# Side-chain replacements in a minibinder against SdhE

The site on the FAD assembly factor SdhE, from an Alphaproteobacteria bacterium, posed a problem of mixed chemistry. Aromatic and aliphatic side chains lay among charges of both signs, so a binder had to cover greasy surface without leaving nearby polar groups unpartnered.

Target sequence: MNTAHSEDVESRRKRLRFRSHYRGMKEMDLLMGSFAVSHIDEFGHEQLDFYEALLDADDLDVWSWITGKPAPNDFDTPVLQMIRDFKFYEHNN

Starting binder, 93 residues: SEEEKMEELREEYEEEVEKKAKKYGEKAKKGEITEKDLREYEFIKEVGRAVYMSESLDEMIKSLEKARKEFEKKYPEFVPYFDEVLEKIKKLQ

The predicted pose of the binder on its target:
């Protein structure tokens, strides 16, 4: 049981999985929604902290960081890099 | 109880949203995503939102009827699918 963090990890995963589909931009919704389906079950609380921060951030800022602009230090995390690596069709197809 | 029926609906449509996100995310990675696929994702997301966010079956029906009106203007081909969902929920009342 996670006494310092009132919500258990499975409940966090479920809640953030839901949020991933409803960002507001059509392309972002599909990207983040499919990313969550593929990866969120791997995340512990620390990775979920990073992911939740991205879900809380402005859509246009996050899109810019995913598509090429450097992210601020607070958002420049391994989870952001996983999303960058996830977003495009494989070259050899 | 109404609460039990609502929770079963929430689980069902959450699963449907995630299934479509996975399917269409994989198609997008392959460069095979179509406008039809995106409309289907938008449809199931709007159903999922209405089911998840509502606090009663009545509210759920009202939210779905609003979404149905919006889809009828842009994507009338989804009207029968909204009607199927609405009929299902109305039978639970």
């Amino acid at each position: 049981m996670n006494t310092a963090h009132s919500e258990d990890v499975e409940s966090r995963r479920k809640r953030l999985r839901f949020r991933s589909h409803y960002r507001g931009m059509k392309e972002m919704d599909l990207l983040m929604g499919s990313f969550a389906v593929s990866h969120i079950d791997e995340f512990g609380h620390e990775q979920l902290d990073f992911y939740e921060a991205l879900l809380d951030a402005d859509d246009l800022d996050v899109w810019s960081w995913i598509t090429g602009k450097p992210a601020p230090n607070d958002f420049d995390t391994p989870v952001l890099q996983m999303i960058r690596d996830f977003k495009f069709y494989e070259h050899n197809n | 109880s109404e609460e039990e029926k609502m929770e079963e609906l929430r689980e069902e449509y959450e699963e449907e949203v995630e299934k479509k996100a996975k399917k269409y995310g994989e198609k997008a990675k392959k460069g095979e995503i179509t406008e039809k696929d995106l409309r289907e994702y938008e449809f199931i997301k709007e159903v999922g939102r209405a089911v998840y966010m509502s606090e009663s079956l009545d509210e759920m029906i009202k939210s779905l009827e609003k979404a149905r009106k919006e889809f009828e203007k842009k994507y009338p081909e989804f009207v029968p699918y909204f009607d199927e969902v609405l009929e299902k929920i109305k039978k639970l009342q």

All structures and outcomes here were model predictions, and experiments might show different effects.

The binder met the target mainly through its first two helices. Helix 1 ran past target R17, H21, L30, V37 and F86, while helix 2 faced target F18, H21, Y22, K26, D29 and L30. Every replacement was made in the binder, and the starting design was the first running best.

## Y24→F

Binding under Y24→F was predicted to be severely impaired. Binder Y24, in helix 1, had rested against target L30, but the phenylalanine version gave no reliable complex. Only the hydroxyl was removed, which suggested that it mattered, although the starting contacts did not show why.

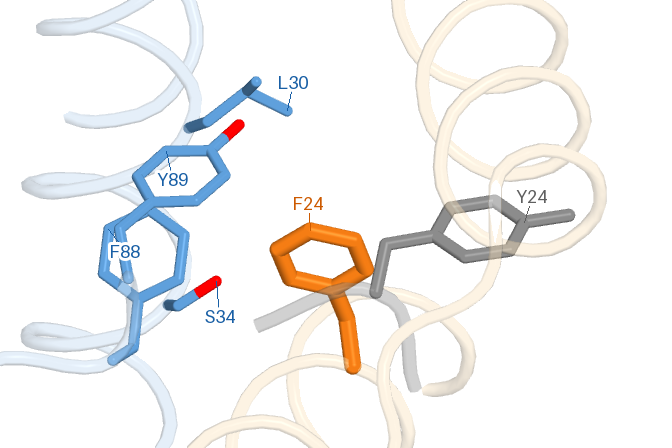
Y24→F with target L30, S34, F88 and Y89, showing the old side chain in gray, the new one in orange and target residues in blue. Dashes in these pictures mark polar contacts in a single prediction; the text goes by what most predictions agree on, which may be fewer bonds.

## L86→I

Against the running best, L86→I kept predicted affinity near baseline. Neither side chain at this helix 4 position made lasting contact with the target, so the exchange of similar hydrophobes probably mattered little. Leucine was retained.

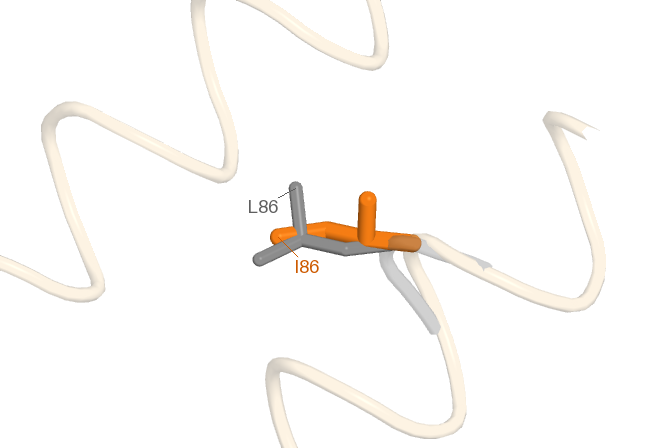
L86→I, with no target residue near enough to be drawn.

## A28→L

A28→L was predicted to be roughly neutral for binding. The helix 1 alanine had only grazed target L30, whereas leucine lay against both L30 and L31. There was evidently room for a larger hydrophobe, but the added contact brought no clear benefit and alanine stayed.

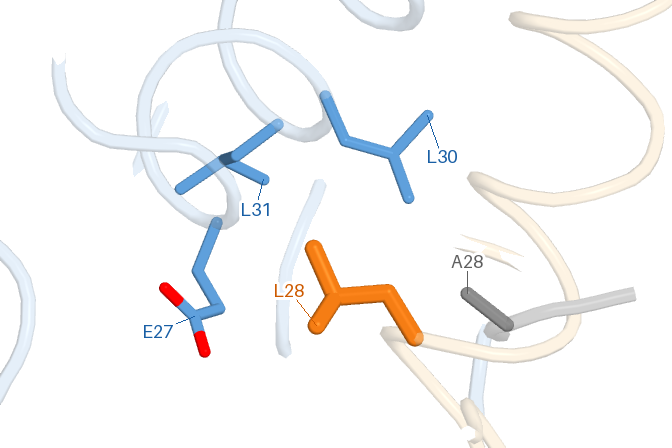
A28→L beside target E27, L30 and L31.

## E18→D and K45→Y

With E18→D and K45→Y together, modelled binding was essentially preserved. In helix 1, D18 gave up the glutamate's salt bridge to target R17, hydrogen-bonded to target H21 and stayed against V37. In helix 2, K45 had formed a salt bridge with target D29 and a hydrogen bond to the H21 backbone. Y45 instead hydrogen-bonded to D29 and lay against target Y22, K26, D29 and L30.

The pose shifted. Binder Y41 traded its bonds to target H21 and D29 for the backbone of L30 and S34, and binder Y24 reached target F88. Gains and losses may have cancelled, and the pair was not kept.

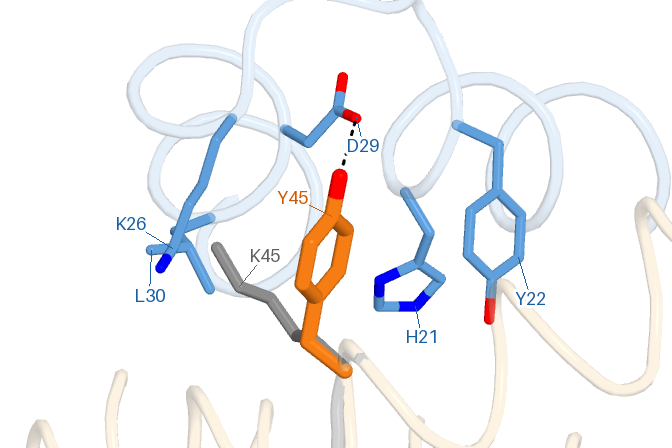
K45→Y with target H21, Y22, K26, D29 and L30, the old binder superimposed on the new pose.

## A21→F

Relative to the running best, A21→F sharply lowered predicted affinity. This helix 1 alanine sat just within reach of target H21, L30, G33, S34 and V37, and with phenylalanine the binder could not be placed with confidence. The space was probably too tight for a ring.

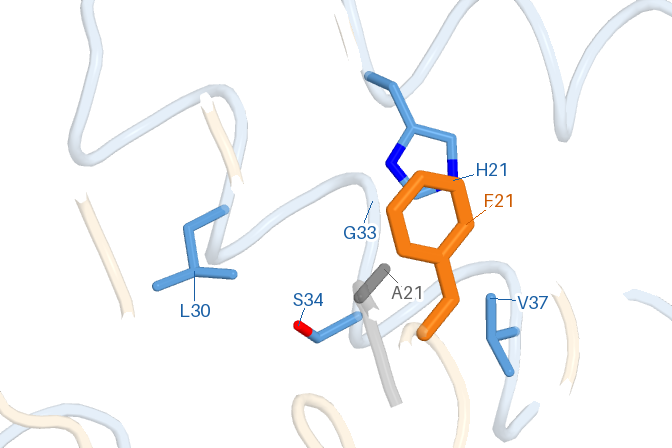
A21→F among target H21, L30, G33, S34 and V37.

## E7→Y and K30→W

The helix 1 pair E7→Y and K30→W was predicted to be detrimental to binding. Binder E7 had brushed target K14, K30 had no stable partner, and neither new ring engaged the target. Binder E11 gained a salt bridge to K14, and the contacts did not explain the decline.

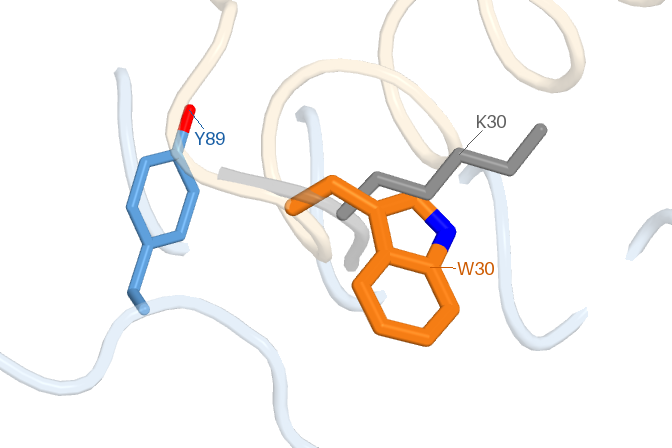
K30→W near target Y89.

## Y41→F and Y52→F

Binding under Y41→F and Y52→F was computed to be greatly weakened, and no dependable pose emerged. In helix 2, Y41 had hydrogen-bonded to target H21 and the D29 backbone while lying on D29 and L30, and Y52 had rested on target F18. Loss of the Y41 hydroxyl was a plausible cause, though the two replacements were not tested separately.

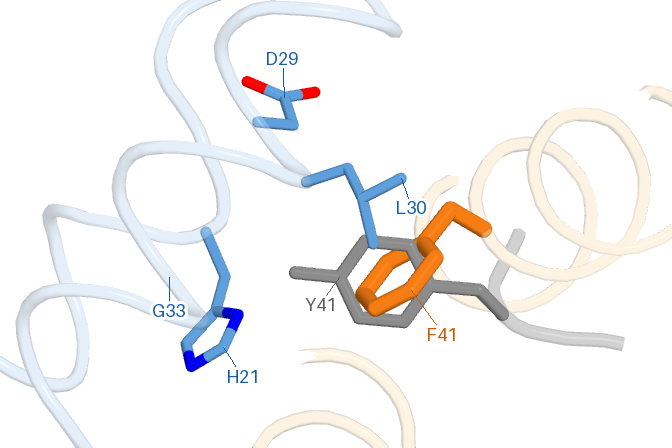
Y41→F with target H21, D29, L30 and G33.

## G48→Y

With the running best as the baseline, G48→Y raised predicted affinity. The helix 2 glycine had scarcely reached target Y22, whereas tyrosine lay against both F18 and Y22. Binder E14 also gained a salt bridge to target R17. The ring probably filled a vacant space beside the target's aromatics, and replacing glycine may have steadied the helix. This candidate became the running best.

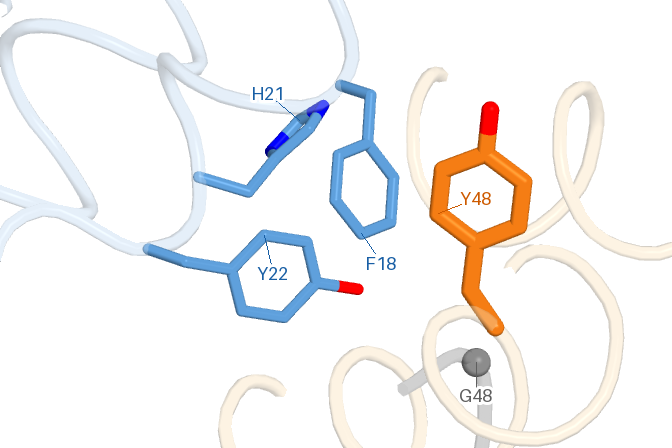
G48→Y beside target F18, H21 and Y22.

## Y48→L

Applied to this binder, Y48→L was predicted to harm binding. Leucine still touched target F18 but lost Y22, and the salt bridge from binder E14 to target R17 disappeared. Leucine also suits a helix, so tyrosine's advantage over it more likely came from spanning both target rings. Y48 stayed.

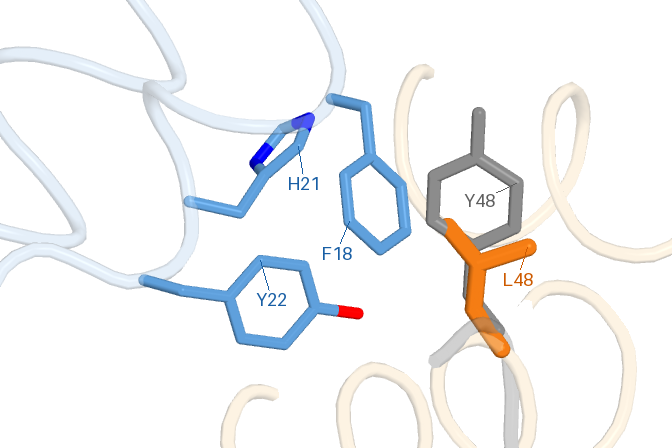
Y48→L beside target F18, H21 and Y22.

## E18→D and K22→L

Binding under E18→D and K22→L was predicted to improve. Binder D18 again exchanged a salt bridge with target R17 for a hydrogen bond to H21, while remaining against V37. One turn along helix 1, leucine settled onto target V37, which lysine had hardly reached, and binder E14 added a salt bridge to target K14.

Leucine was a natural partner for valine, and E14's bond to R17 may have made the glutamate at 18 dispensable. Neither replacement was tested alone, and both were carried into the new running best.

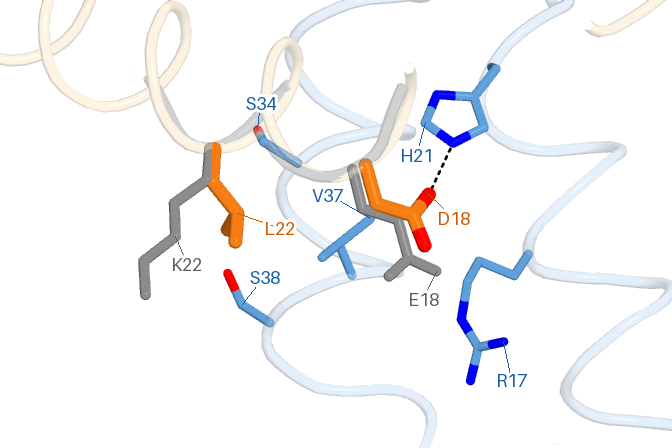
E18→D and K22→L with target R17, H21, S34, V37 and S38.

## D37→N and R39→A

Compared with the running best, D37→N and R39→A left predicted affinity about level. Neither helix 2 position held a steady target contact before or after, which probably explained why both charges could be removed. The pair was not adopted.

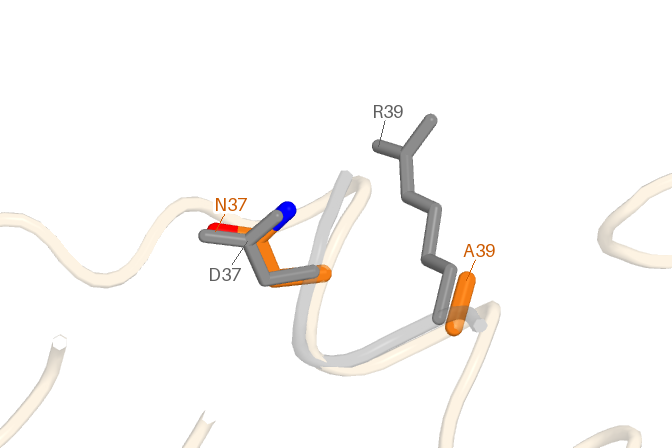
D37→N and R39→A, with no target residue within drawing range.

## L22→M and R49→Y

L22→M with R49→Y was predicted to be unfavorable for binding. Methionine kept the contact with target V37. In helix 2, Y49 preserved the arginine's packing and backbone hydrogen bond to target Y22, and also reached F18. The contacts gave no clear reason for the decline, though methionine's flexibility or the lost charge could have contributed.

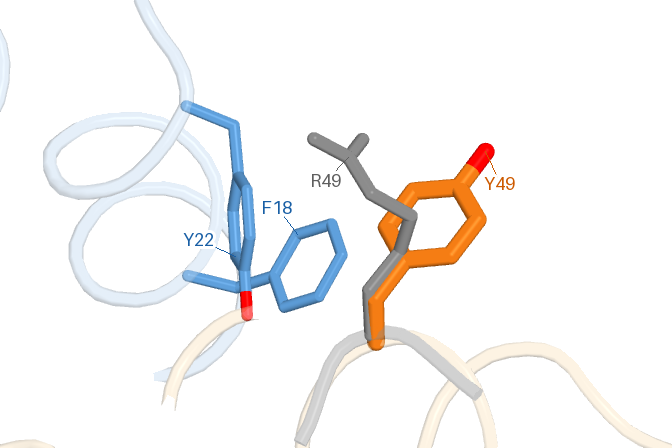
R49→Y against target F18 and Y22.

## L38→Q and Y41→I

Modelled binding under L38→Q and Y41→I was strongly impaired. Binder L38, in helix 2, had only skimmed target L30, while glutamine lay against target K26 and hydrogen-bonded to it. I41 still touched L30 but lost the tyrosine's hydrogen bonds to target H21 and the D29 backbone, and binder K45 no longer lay against H21. This again pointed toward the Y41 hydroxyl, without isolating it.

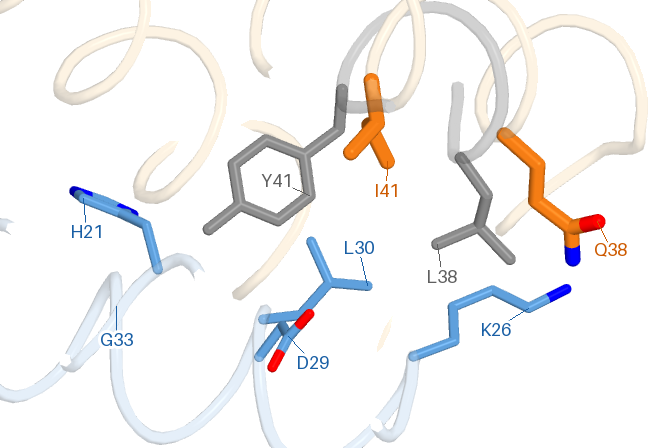
Y41→I and L38→Q with target H21, K26, D29, L30 and G33.

## E42→W

Against the running best, E42→W lowered predicted affinity. Binder E42, in helix 2, had sat near the like charge of target D29, and tryptophan removed that pairing but found no stable contact. The interface did not explain the loss. The glutamate may have helped to position binder K45, one turn away.

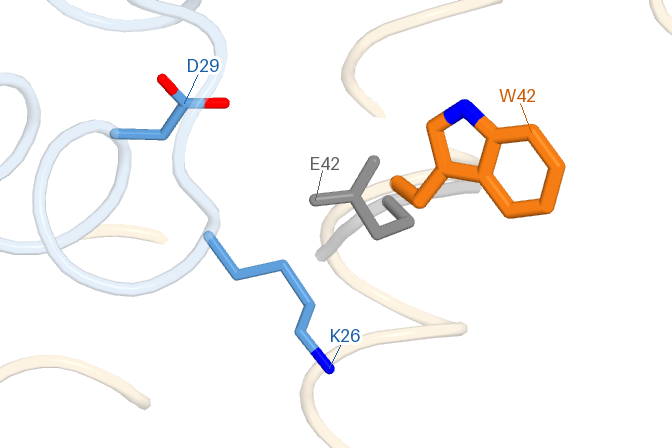
E42→W near target K26 and D29.

## R49→I and Y52→Q

Together, R49→I and Y52→Q were predicted to be highly detrimental to binding. Binder I49 touched target F18 and Y22 but lost the backbone hydrogen bond to Y22. Q52 remained against F18, offering a polar amide in place of a ring. Poorer cover for F18, or a local helix disturbance from β-branched isoleucine, could have been responsible.

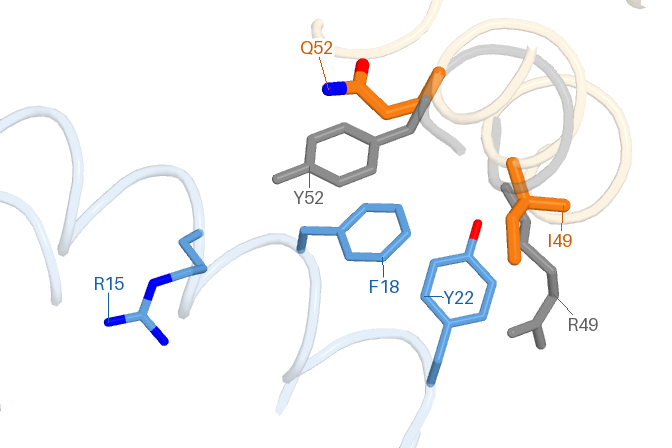
R49→I and Y52→Q with target R15, F18 and Y22.

## D18→F and Y41→S

Binding under D18→F and Y41→S was expected to be far weaker, and the complex had no trustworthy pose. Both original binder residues had hydrogen-bonded to target H21. Phenylalanine could not do so, and serine was probably too short to reach it or to cover target D29 and L30. Either replacement might have sufficed to cause the loss.

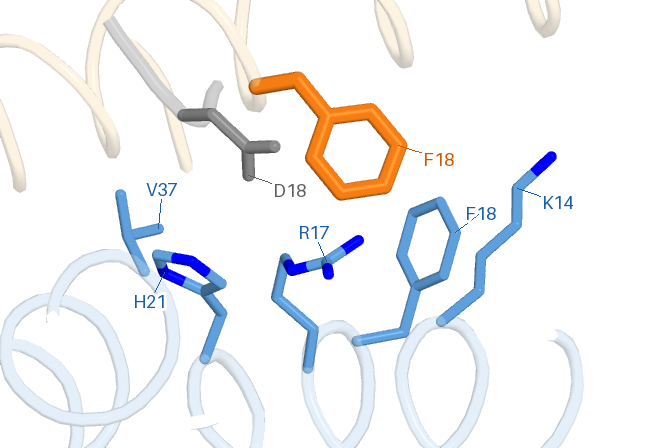
D18→F with target K14, R17, F18, H21 and V37.

## Y48→W and R49→I

Relative to the running best, Y48→W and R49→I greatly reduced predicted affinity. Tryptophan kept target F18 and Y22 and extended to H21, while binder D18 lost its hydrogen bond to that histidine. I49 again lacked the backbone bond to target Y22. The larger ring may have crowded H21, but R49→I had already featured in a steep decline, so tryptophan could not be singled out.

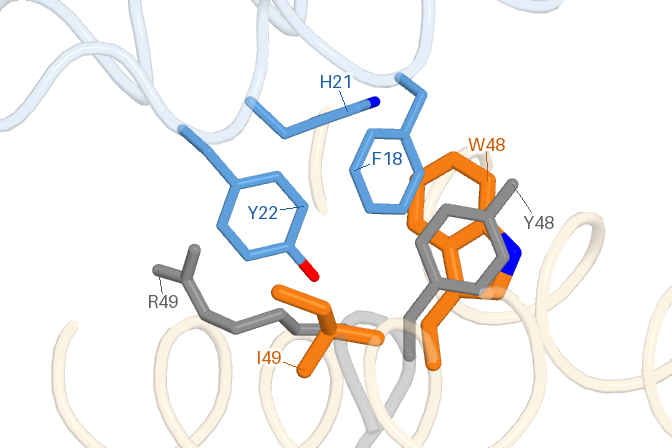
Y48→W and R49→I beside target F18, H21 and Y22.

## L22→Y and Y52→L

L22→Y with Y52→L was predicted to weaken binding. The new binder tyrosine still lay on target V37, and L52 on target F18. However, binder R49 lost its backbone hydrogen bond to target Y22, and binder M53 lost contact with F18. That end of helix 2 may have seated less well, though either replacement could have been the cause.

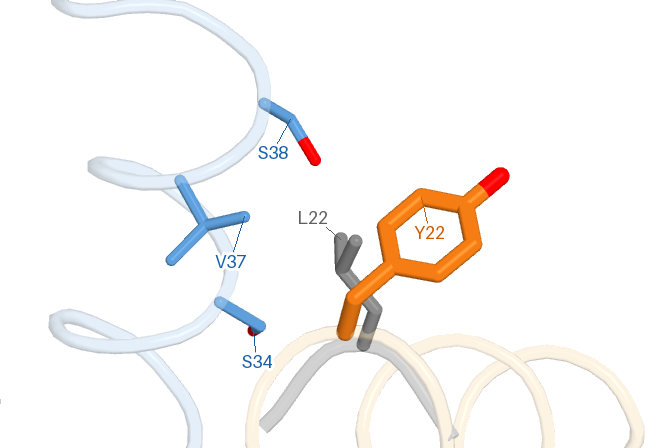
L22→Y with target S34, V37 and S38.

## The resulting design and the site's preferences

The best design overall carried E18→D, K22→L and G48→Y. Its interface was modelled with confidence, and its predicted binding was far better than that of the starting design.

Final sequence: SEEEKMEELREEYEEEVDKKALKYGEKAKKGEITEKDLREYEFIKEVYRAVYMSESLDEMIKSLEKARKEFEKKYPEFVPYFDEVLEKIKKLQ

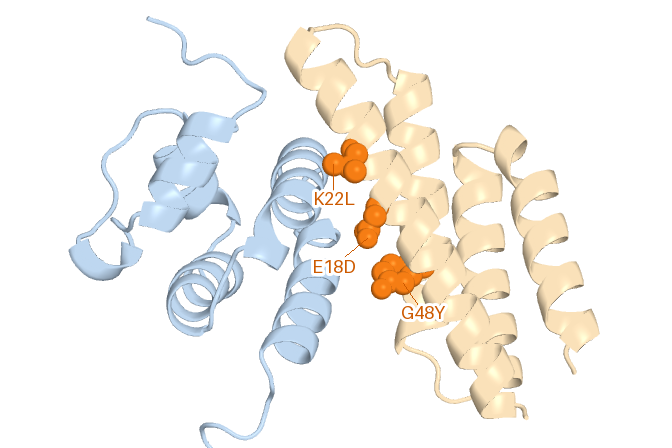
The whole final complex, with the target in pale blue, the binder in pale orange and side chains that differ from the start as orange spheres.

The predictions favored aromatic cover for target F18 and Y22. Tyrosine at binder position 48 spanned both, supported by R49, Y52 and M53. Every candidate that replaced R49 or Y52 fared worse, though always with a second replacement present.

Around target H21 and D29, the predictions favored hydrogen-bonding side chains: binder D18, Y41 and K45, the last also pairing with D29's charge. Tyrosine at 45 was tolerated alongside D18, in a shifted pose. Along helix 1, the preferred arrangement was a small residue at 21, tyrosine at 24 against target L30, and leucine at 22 on target V37, introduced together with D18. Binder E7 and E14 supplied acids for the target's K14 and R17 patch, while A28 and K29 met its F86 and F88 edge.

The predictions argued against bulk at binder position 21, removing the hydroxyl at 24, and combinations that replaced Y41 or put isoleucine at 49. Large rings that found no partner did not help. Added contact was favored where it filled an apparent gap and left the hydrogen bonds around target H21, Y22 and D29 intact.